The target is peptide methionine sulfoxide reductase MsrB.

Target sequence: MSKKNLDHLSEEQRYVTQEKGTEAPFTGELLHNKESGTYQCVCCGADLFSSDTKFDSGTGWPSFYDVMSSTAVKVEVDHSHGMVRQEVLCGSCNAHLGHVFNDGPDPTGLRYCINSLSLEFEKD

Starting nanobody sequence: QLQLVESGGGLVQAGGSMRLSCAASGSIRNYYMGWHRQAPGKQRELVAAIEDGGAGYDDSVKGRFTISRDNTKNTVYLQMNSLKVEDTAVYYCARGPGEMSPYKYWGQGTQVTVSS

This is the structural model for those sequences.
């Protein structure tokens, strides 16, 4: 696979998506977005999450209880910070998106906690 | 295990200021620290969080509250200015192992009451 062209990314977007960084809580432009549409990978444009699954988790990061499709993301074990977390990657280009937890709402019980800087929103 | 003890709460008039402190029994360096609050009949909500790269604030407190920390004293602070009756709540300090993770250690809480 050829490497994606990342020239469109800001330094902060590269830090998050390429260096596994996390944006500070409450700072993301999409945190409070309530519009109907699709959240796409900022790196490659793949569809990741639907606005229908977005919820207010009270964490300071965008949160979704489900993915757009079974292949939209990959989940890998993350051992950073002396703990075990499940890292969420773009299924198409492996950009770092965030983490997933089992403390989410029905129907899935999952909380995909996602950096706003890893996403681009396409309004319906 | 790690103990977190909040202090500094009490009764204050609307428009006033108050500083909360959270003393940790162990290191807070390189950990994610947050102040949460729970008003009667409401869910606990994160209002401010701090990590090595900076601080973030919920819109309801932005510009009025400031979170800070002193790693050498293992203490986190919440300076609350221009207090409103709506800020009345029990305030909890918490430490989590990393960004986005559920907070693992919680203090007992300190009551803040803002009267009109």
């Amino acid at each position: 696979m050829s490497k994606k062209n990342l020239d469109h990314l800001s330094e902060e977007q590269r830090y998050v998506t390429q260096e596994k960084g996390t944006e500070a809580p409450f700072t993301g432009e999409l945190l409070h977005n309530k519009e109907s549409g699709t959240y796409q990978c900022v790196c490659c444009g793949a569809d990741l999450f639907s606005s229908d699954t977005k919820f207010d988790s009270g964490t300071g990061w965008p949160s979704f209880y489900d993915v757009m499709s079974s292949t939209a993301v990959k989940v890998e074990v993350d051992h950073s910070h002396g703990m075990v977390r499940q890292e969420v990657l773009c299924g198409s280009c492996n950009a770092h998106l965030g983490h997933v937890f089992n403390d989410g709402p029905d129907p899935t019980g999952l909380r995909y906690c996602i950096n706003s800087l890893s996403l681009e929103f396409e309004k319906d | 295990q790690l103990q977190l003890v909040e202090s500094g709460g009490g009764l204050v008039q609307a428009g006033g200021s108050m500083r909360l402190s959270c003393a940790a029994s162990g290191s807070i360096r390189n950990y994610y620290m947050g102040w949460h609050r729970q008003a009667p009949g409401k869910q606990r909500e994160l209002v401010a969080a701090i990590e090595d790269g900076g601080a973030g604030y919920d819109d309801s407190v932005k510009g009025r509250f400031t979170i800070s920390r002193d790693n050498t004293k293992n203490t986190v602070y919440l300076q609350m200015n221009s207090l409103k009756v709506e800020d009345t709540a029990v305030y909890y300090c918490a430490r989590g192992p990393g960004e986005m993770s559920p907070y693992k250690y919680w203090g007992q809480g300190t009551q803040v009451t803002v009267s009109s």

Nothing here rests on measurement; every structure and every effect on binding is a prediction.

## Mutant 1: G56W, D58F

The predicted effect of G56W with D58F is strongly unfavorable for binding. In the binder's CDR2, Gly56 grazes the target's Pro25 and Phe26, and Asp58 rests against that same phenylalanine. With two aromatic rings in their place, the binder has no reliable placement on the target. Crowding against this target loop is plausible, though either ring could be responsible.

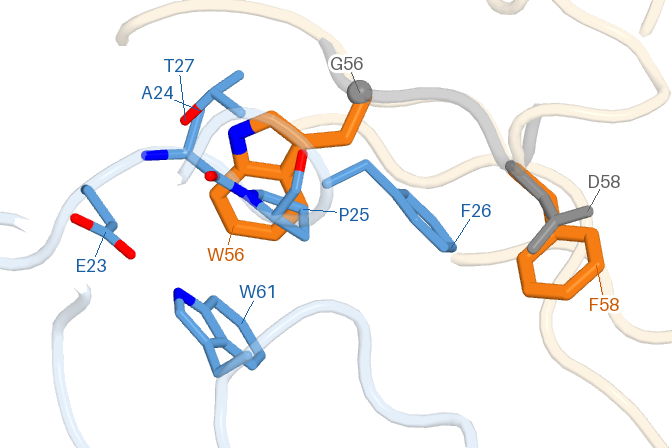
G56W and D58F are overlaid on the earlier pose near target Pro25 and Phe26, with old side chains gray, new ones orange and target residues blue. Only one of the repeated predictions is pictured each time, with dashes for its possible hydrogen bonds; the text follows the consensus of the predictions, so the two can differ.

## Mutant 2: Y32F, A49G, G56Y

In our computational screen, Y32F, A49G and G56Y together are predicted to weaken binding greatly. The binder's Tyr32, in CDR1, lies against target Pro25 and Trp61, while its Ala49 just reaches that proline. The mutant removes a hydroxyl and a methyl group and adds a ring at position 56. No dependable complex emerges, so the contacts cannot apportion the loss.

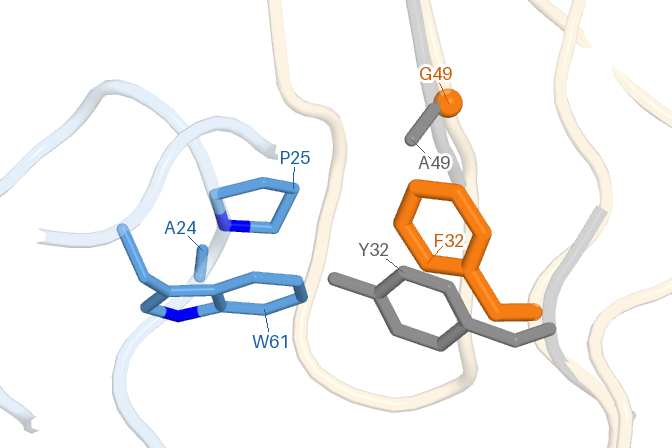
Y32F and A49G are overlaid on the earlier pose beside target Ala24, Pro25 and Trp61.

## Mutant 3: G56I, G98R

Within the binder, G56I plus G98R decreases predicted affinity for the target. Both glycines sit close to the target surface, with Gly98 of CDR3 skimming target His81, Met83 and Arg85. The mutant's binding mode is uncertain. A branched side chain may fit poorly at position 56, and the new arginine could be repelled by target Arg85.

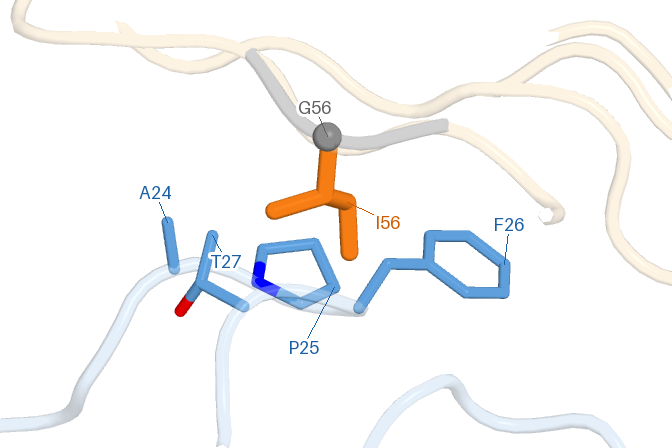
G56I is overlaid on the earlier pose alongside target Ala24, Pro25, Phe26 and Thr27.

## Mutant 4: G53S, P97E

For G53S with P97E, the computed effect on binding is favorable, and both are carried forward in the best design so far. Binder position 53 makes no persistent target contact before or after, and Glu97 touches target Met83 more lightly than the proline does. The contacts do not explain the gain; a change in the loops' preferred shapes is one possibility.

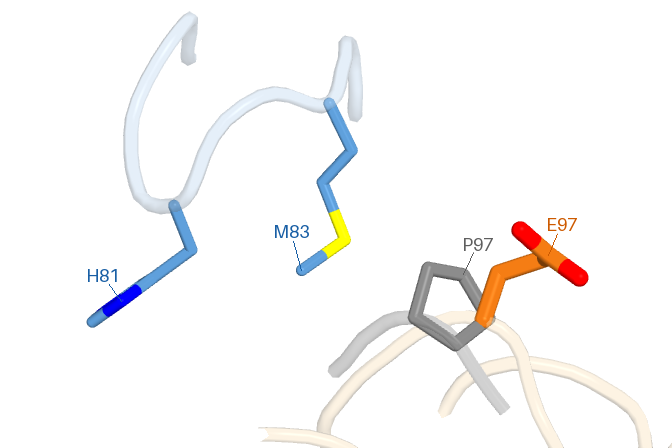
P97E is shown with target His81 and Met83.

## Mutant 5: E99N, P102A

The screen predicts that E99N with P102A weakens binding relative to the best design so far. The binder's Asn99 still leans on target Thr22 and keeps its backbone hydrogen bond to target Arg85, but lacks the glutamate's hydrogen bond to the threonine. Its Ala102 gives up the proline's packing against target Phe101.

Elsewhere, binder Tyr32, Met100 and Ser101 lose their packing with target Pro25, Gly98 and Phe101, respectively, while binder Glu51 settles against Pro25. The two smaller side chains appear to shift how the binder sits.

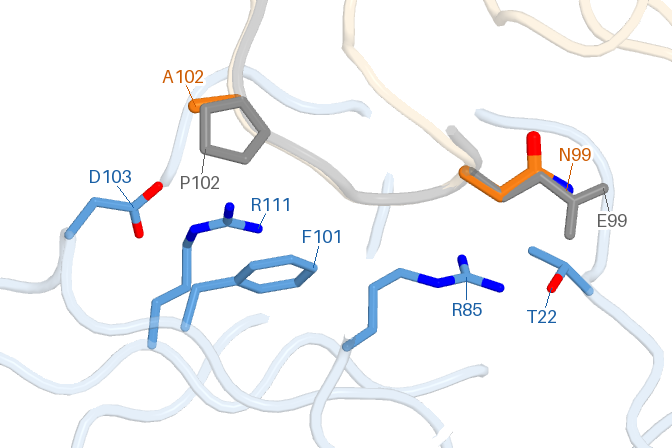
E99N and P102A are shown with target Thr22, Arg85, Phe101, Asp103 and Arg111.

## Mutant 6: G56V, E97W

Introducing G56V and E97W sharply lowers the binder's modelled affinity. Its Gly56 and Glu97 make only glancing contacts, the first with target Pro25 and Phe26, the second with target Met83. Larger hydrophobic groups might seem suited to such neighbors, yet no convincing pose results. A light contact need not mean there is room to fill.

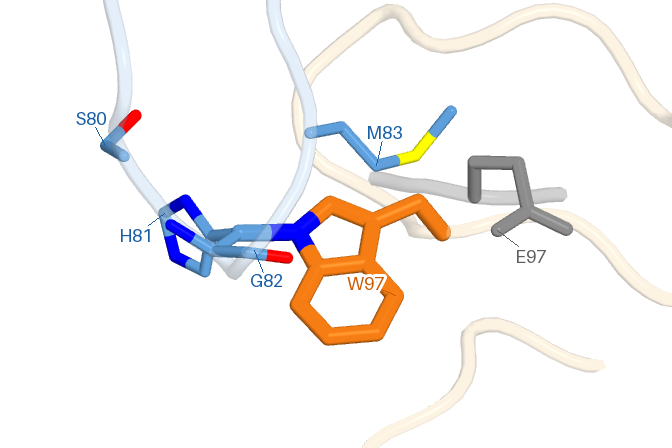
E97W is shown beside target Ser80, His81, Gly82 and Met83.

## Mutant 7: D58Y, S101A

The pair D58Y and S101A is computed to be highly unfavorable for binding. Despite its size, the binder's Tyr58 only brushes target Phe26, where the aspartate packs against it. Binder Ala101 keeps the contact with target Phe101 and adds one with Met83. The contacts point toward position 58, but losing the serine hydroxyl could also matter.

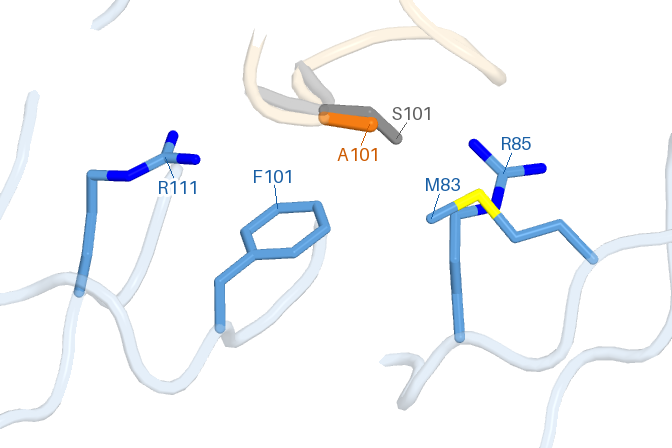
S101A is shown among target Met83, Arg85, Phe101 and Arg111.

## Mutant 8: A49N, M100Y

Our calculations predict much weaker binding for A49N with M100Y. The binder's Met100 nestles among target Thr22, Trp61, Gly98, Phe101, Cys113, Ile114 and Asn115, with its backbone hydrogen-bonded to target Arg111. A rigid phenol probably cannot follow the flexible thioether into this pocket. Binder Asn49 also puts a polar amide where alanine meets target Pro25. The mutant cannot be placed reliably, so both explanations remain inferences.

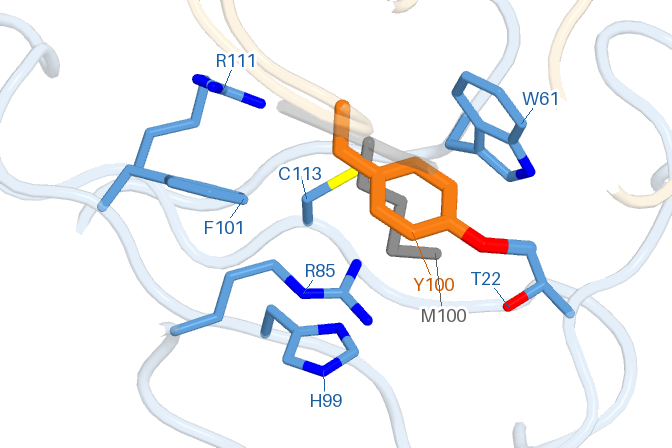
M100Y is shown with target residues including Trp61, Phe101, Arg111 and Cys113.

## Mutant 9: G96A, E99P, Y103F

Within CDR3, G96A, E99P and Y103F together increase predicted affinity, and all three join the best design so far. The binder's Pro99 gives up the glutamate's hydrogen bond to target Thr22, but packs against both Thr22 and Trp61 and retains the backbone bond to target Arg85. Proline may help hold the loop in shape just before binder Met100. Binder positions 96 and 103 have no lasting target contact in either design, so any contribution from them is probably indirect.

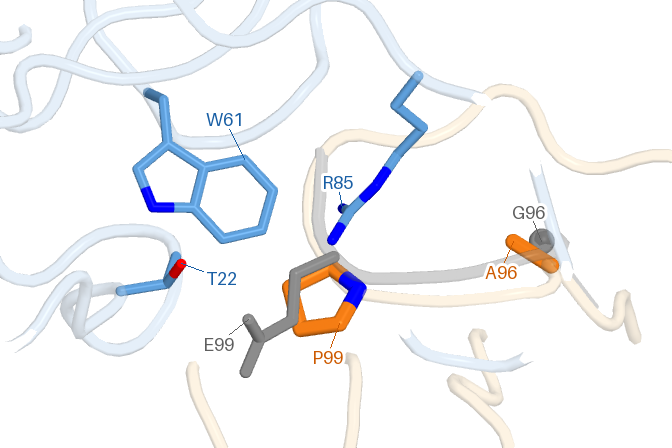
E99P and G96A are shown with target Thr22, Trp61 and Arg85.

## Mutant 10: Y32N, G56F, S101R

The expected effect of Y32N, G56F and S101R on binding is very unfavorable. In the binder, asparagine replaces the ring that covers target Pro25 and Trp61, phenylalanine adds bulk at position 56, and a long cation replaces the serine beside target Phe101. Any of these could disrupt the fit, and there is no trustworthy pose to distinguish them.

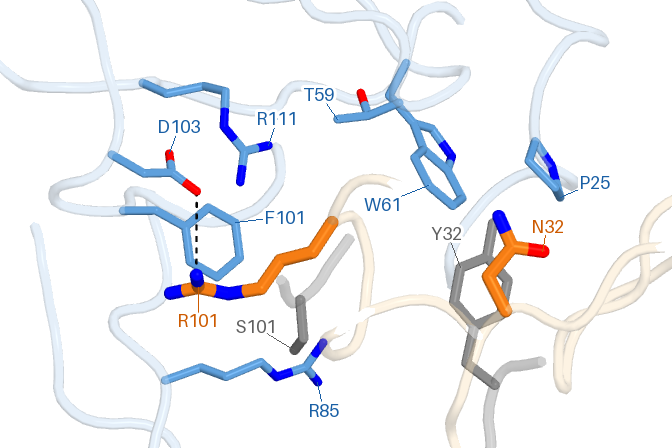
S101R and Y32N are shown with target residues including Pro25, Trp61, Phe101 and Arg111.

## Mutant 11: E51A, P102L

In the screen, E51A with P102L is predicted to strengthen binding, and both substitutions pass into the best design so far. The binder's Leu102 trades the proline's contact with target Phe101 for packing against target Asp103 and Arg111, plausibly along the nonpolar parts of those charged side chains. Binder position 51 stays peripheral, grazing target Pro25 instead of Thr22, and binder Pro99 no longer packs against that threonine. The leucine offers the more visible explanation, though it is not tested alone.

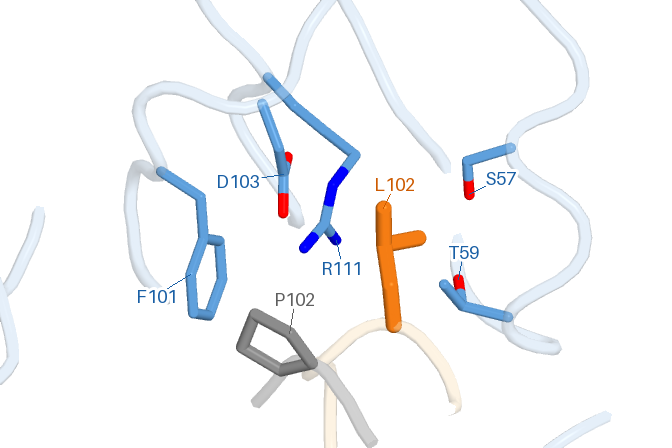
P102L is shown with target Ser57, Thr59, Phe101, Asp103 and Arg111.

## Mutant 12: N30G, A55P, G98S

Together, N30G, A55P and G98S leave the binder's computed affinity essentially unchanged, and they are not kept. Binder position 30 still makes no steady contact, and Pro55 skims target Ala24, Pro25 and Thr27 just as alanine does. Binder Ser98 gains packing and a hydrogen bond with target Arg85. Any benefit may be offset by the cost of shedding water or by the other substitutions.

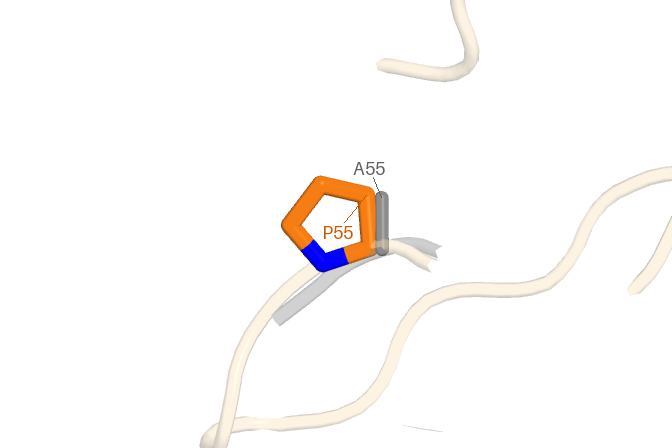
A55P is shown with no target residue near enough to be drawn.

## Mutant 13: Y32I, S53G, P99H

The modelled effect of Y32I, S53G and P99H is strongly unfavorable for binding. In the best design so far, Tyr32 lies against target Pro25 and Trp61 and hydrogen-bonds to the backbone of target Thr59; isoleucine keeps none of this. Binder Gly53 also loses the serine's light touch on the target loop from Thr22 to Pro25. The binder's His99 contacts target Thr22 and Trp61 and bonds through its backbone to Arg85, but this apparently does not compensate.

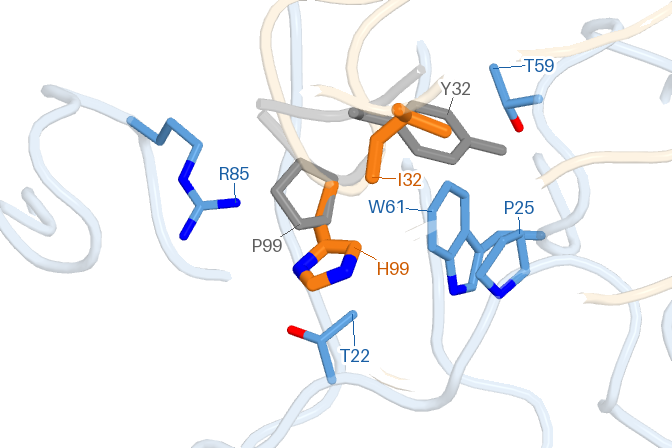
P99H and Y32I are shown with target Thr22, Pro25, Thr59, Trp61 and Arg85.

## Mutant 14: M100L, L102F

Our screen predicts that M100L with L102F greatly weakens binding. The binder's Leu100 stays in the pocket and keeps the backbone bond to target Arg111, but loses target Gly98, Ile114 and Asn115 while picking up Thr22 and His99. Branched leucine seems to lack methionine's reach. Binder Phe102 adds target Ser57 and Thr59 to the existing contacts, although its bulk could carry a cost too.

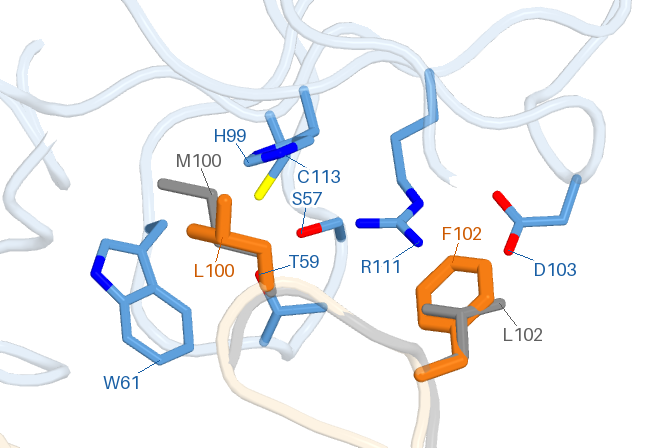
M100L and L102F are shown with target residues including Thr59, Trp61, His99, Arg111 and Cys113.

## Mutant 15: Y32M, A55P

Within the binder, Y32M plus A55P reduces expected affinity. Its Met32 still reaches target Trp61, but loses both the packing against Pro25 and the hydrogen bond to the Thr59 backbone. Binder Pro55 keeps the same faint contacts as alanine. Since A55P also appears in the neutral mutant 12, loss of the tyrosine is the likelier cause.

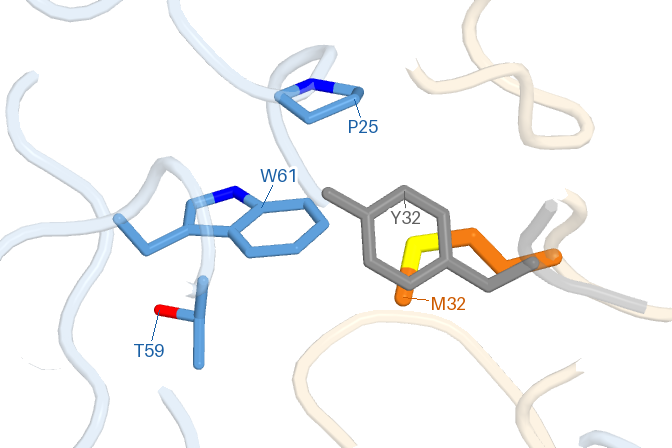
Y32M is shown with target Pro25, Thr59 and Trp61.

## Mutant 16: A55I, S101P

For A55I with S101P, the predicted effect on binding is highly unfavorable. The binder's Ala55 and Ser101 touch the target only lightly, the serine near target Thr59, Phe101 and Arg111, yet the mutant has no well-defined pose. Proline removes a backbone NH and may distort the loop just after binder Met100, while isoleucine may crowd the target around Pro25.

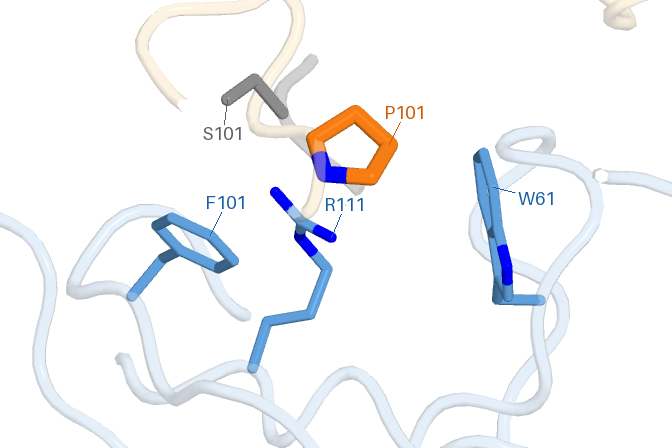
S101P is shown with target Trp61, Phe101 and Arg111.

## Mutant 17: A49V, P99I

The calculations predict that A49V with P99I weakens binding by a wide margin. The binder's Val49 reaches target Phe26 as well as Pro25. Its Ile99 exchanges the proline's contact with target Trp61 for one with Thr22 and a backbone bond to Arg85. Meanwhile, binder Tyr32 loses its hydrogen bond to the target's Thr59 backbone, suggesting that the added bulk nudges the interface out of register.

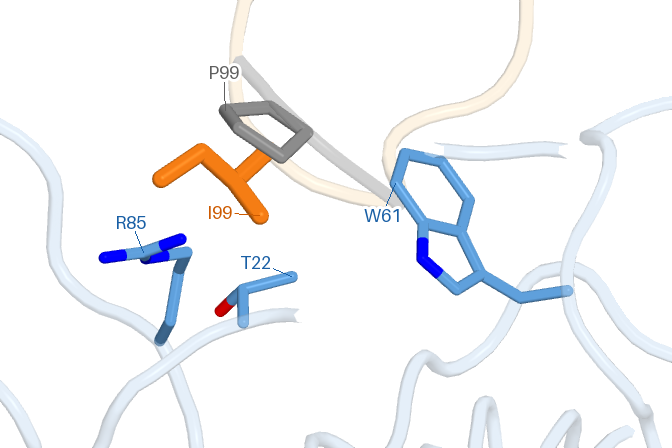
P99I is shown with target Thr22, Trp61 and Arg85.

## The best design overall

Mutant 11 ranks highest and is predicted to bind far better than the starting nanobody. It carries E51A, G53S, G96A, P97E, E99P, P102L and Y103F, and its interface is modelled with confidence.

Final sequence: QLQLVESGGGLVQAGGSMRLSCAASGSIRNYYMGWHRQAPGKQRELVAAIADSGAGYDDSVKGRFTISRDNTKNTVYLQMNSLKVEDTAVYYCARAEGPMSLFKYWGQGTQVTVSS

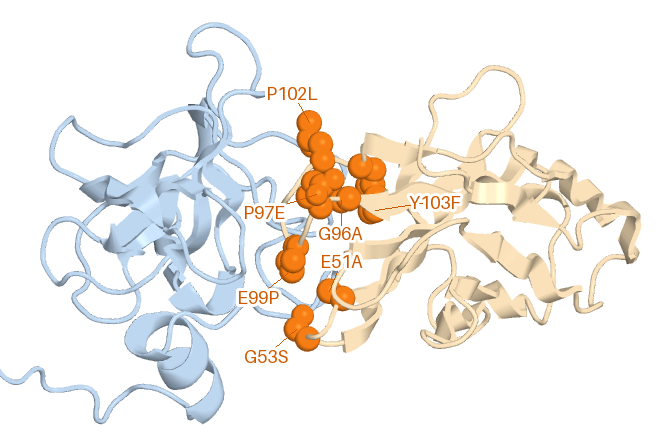
The final complex is shown with the target pale blue, the binder pale orange and side chains that differ from the start as orange spheres.

## What MsrB wants from a binder

Every mutant combines substitutions, so preferences at single positions are inferred. The predictions favor a slender, flexible methionine at binder position 100, reaching among target Trp61, Phe101, Cys113 and Ile114 while its backbone bonds to Arg111. Around it, they favor proline at 99 against target Trp61, a small serine at 101, and leucine at 102 against target Asp103 and Arg111.

Outside CDR3, they favor tyrosine at binder position 32, which both covers target Pro25 and Trp61 and bonds to the Thr59 backbone. The binder's Ala49 and Asp58 supply compact side chains against target Pro25 and Phe26, respectively. Its framework Leu46, never varied here, rests on target Phe26 and Thr59.

The predictions argue against replacing binder Tyr32 or Met100, placing an aromatic ring at 58, or putting proline or arginine at 101. They also favor keeping glycine at 56, since every mutant with a larger residue there fares worse and lacks a reliable pose.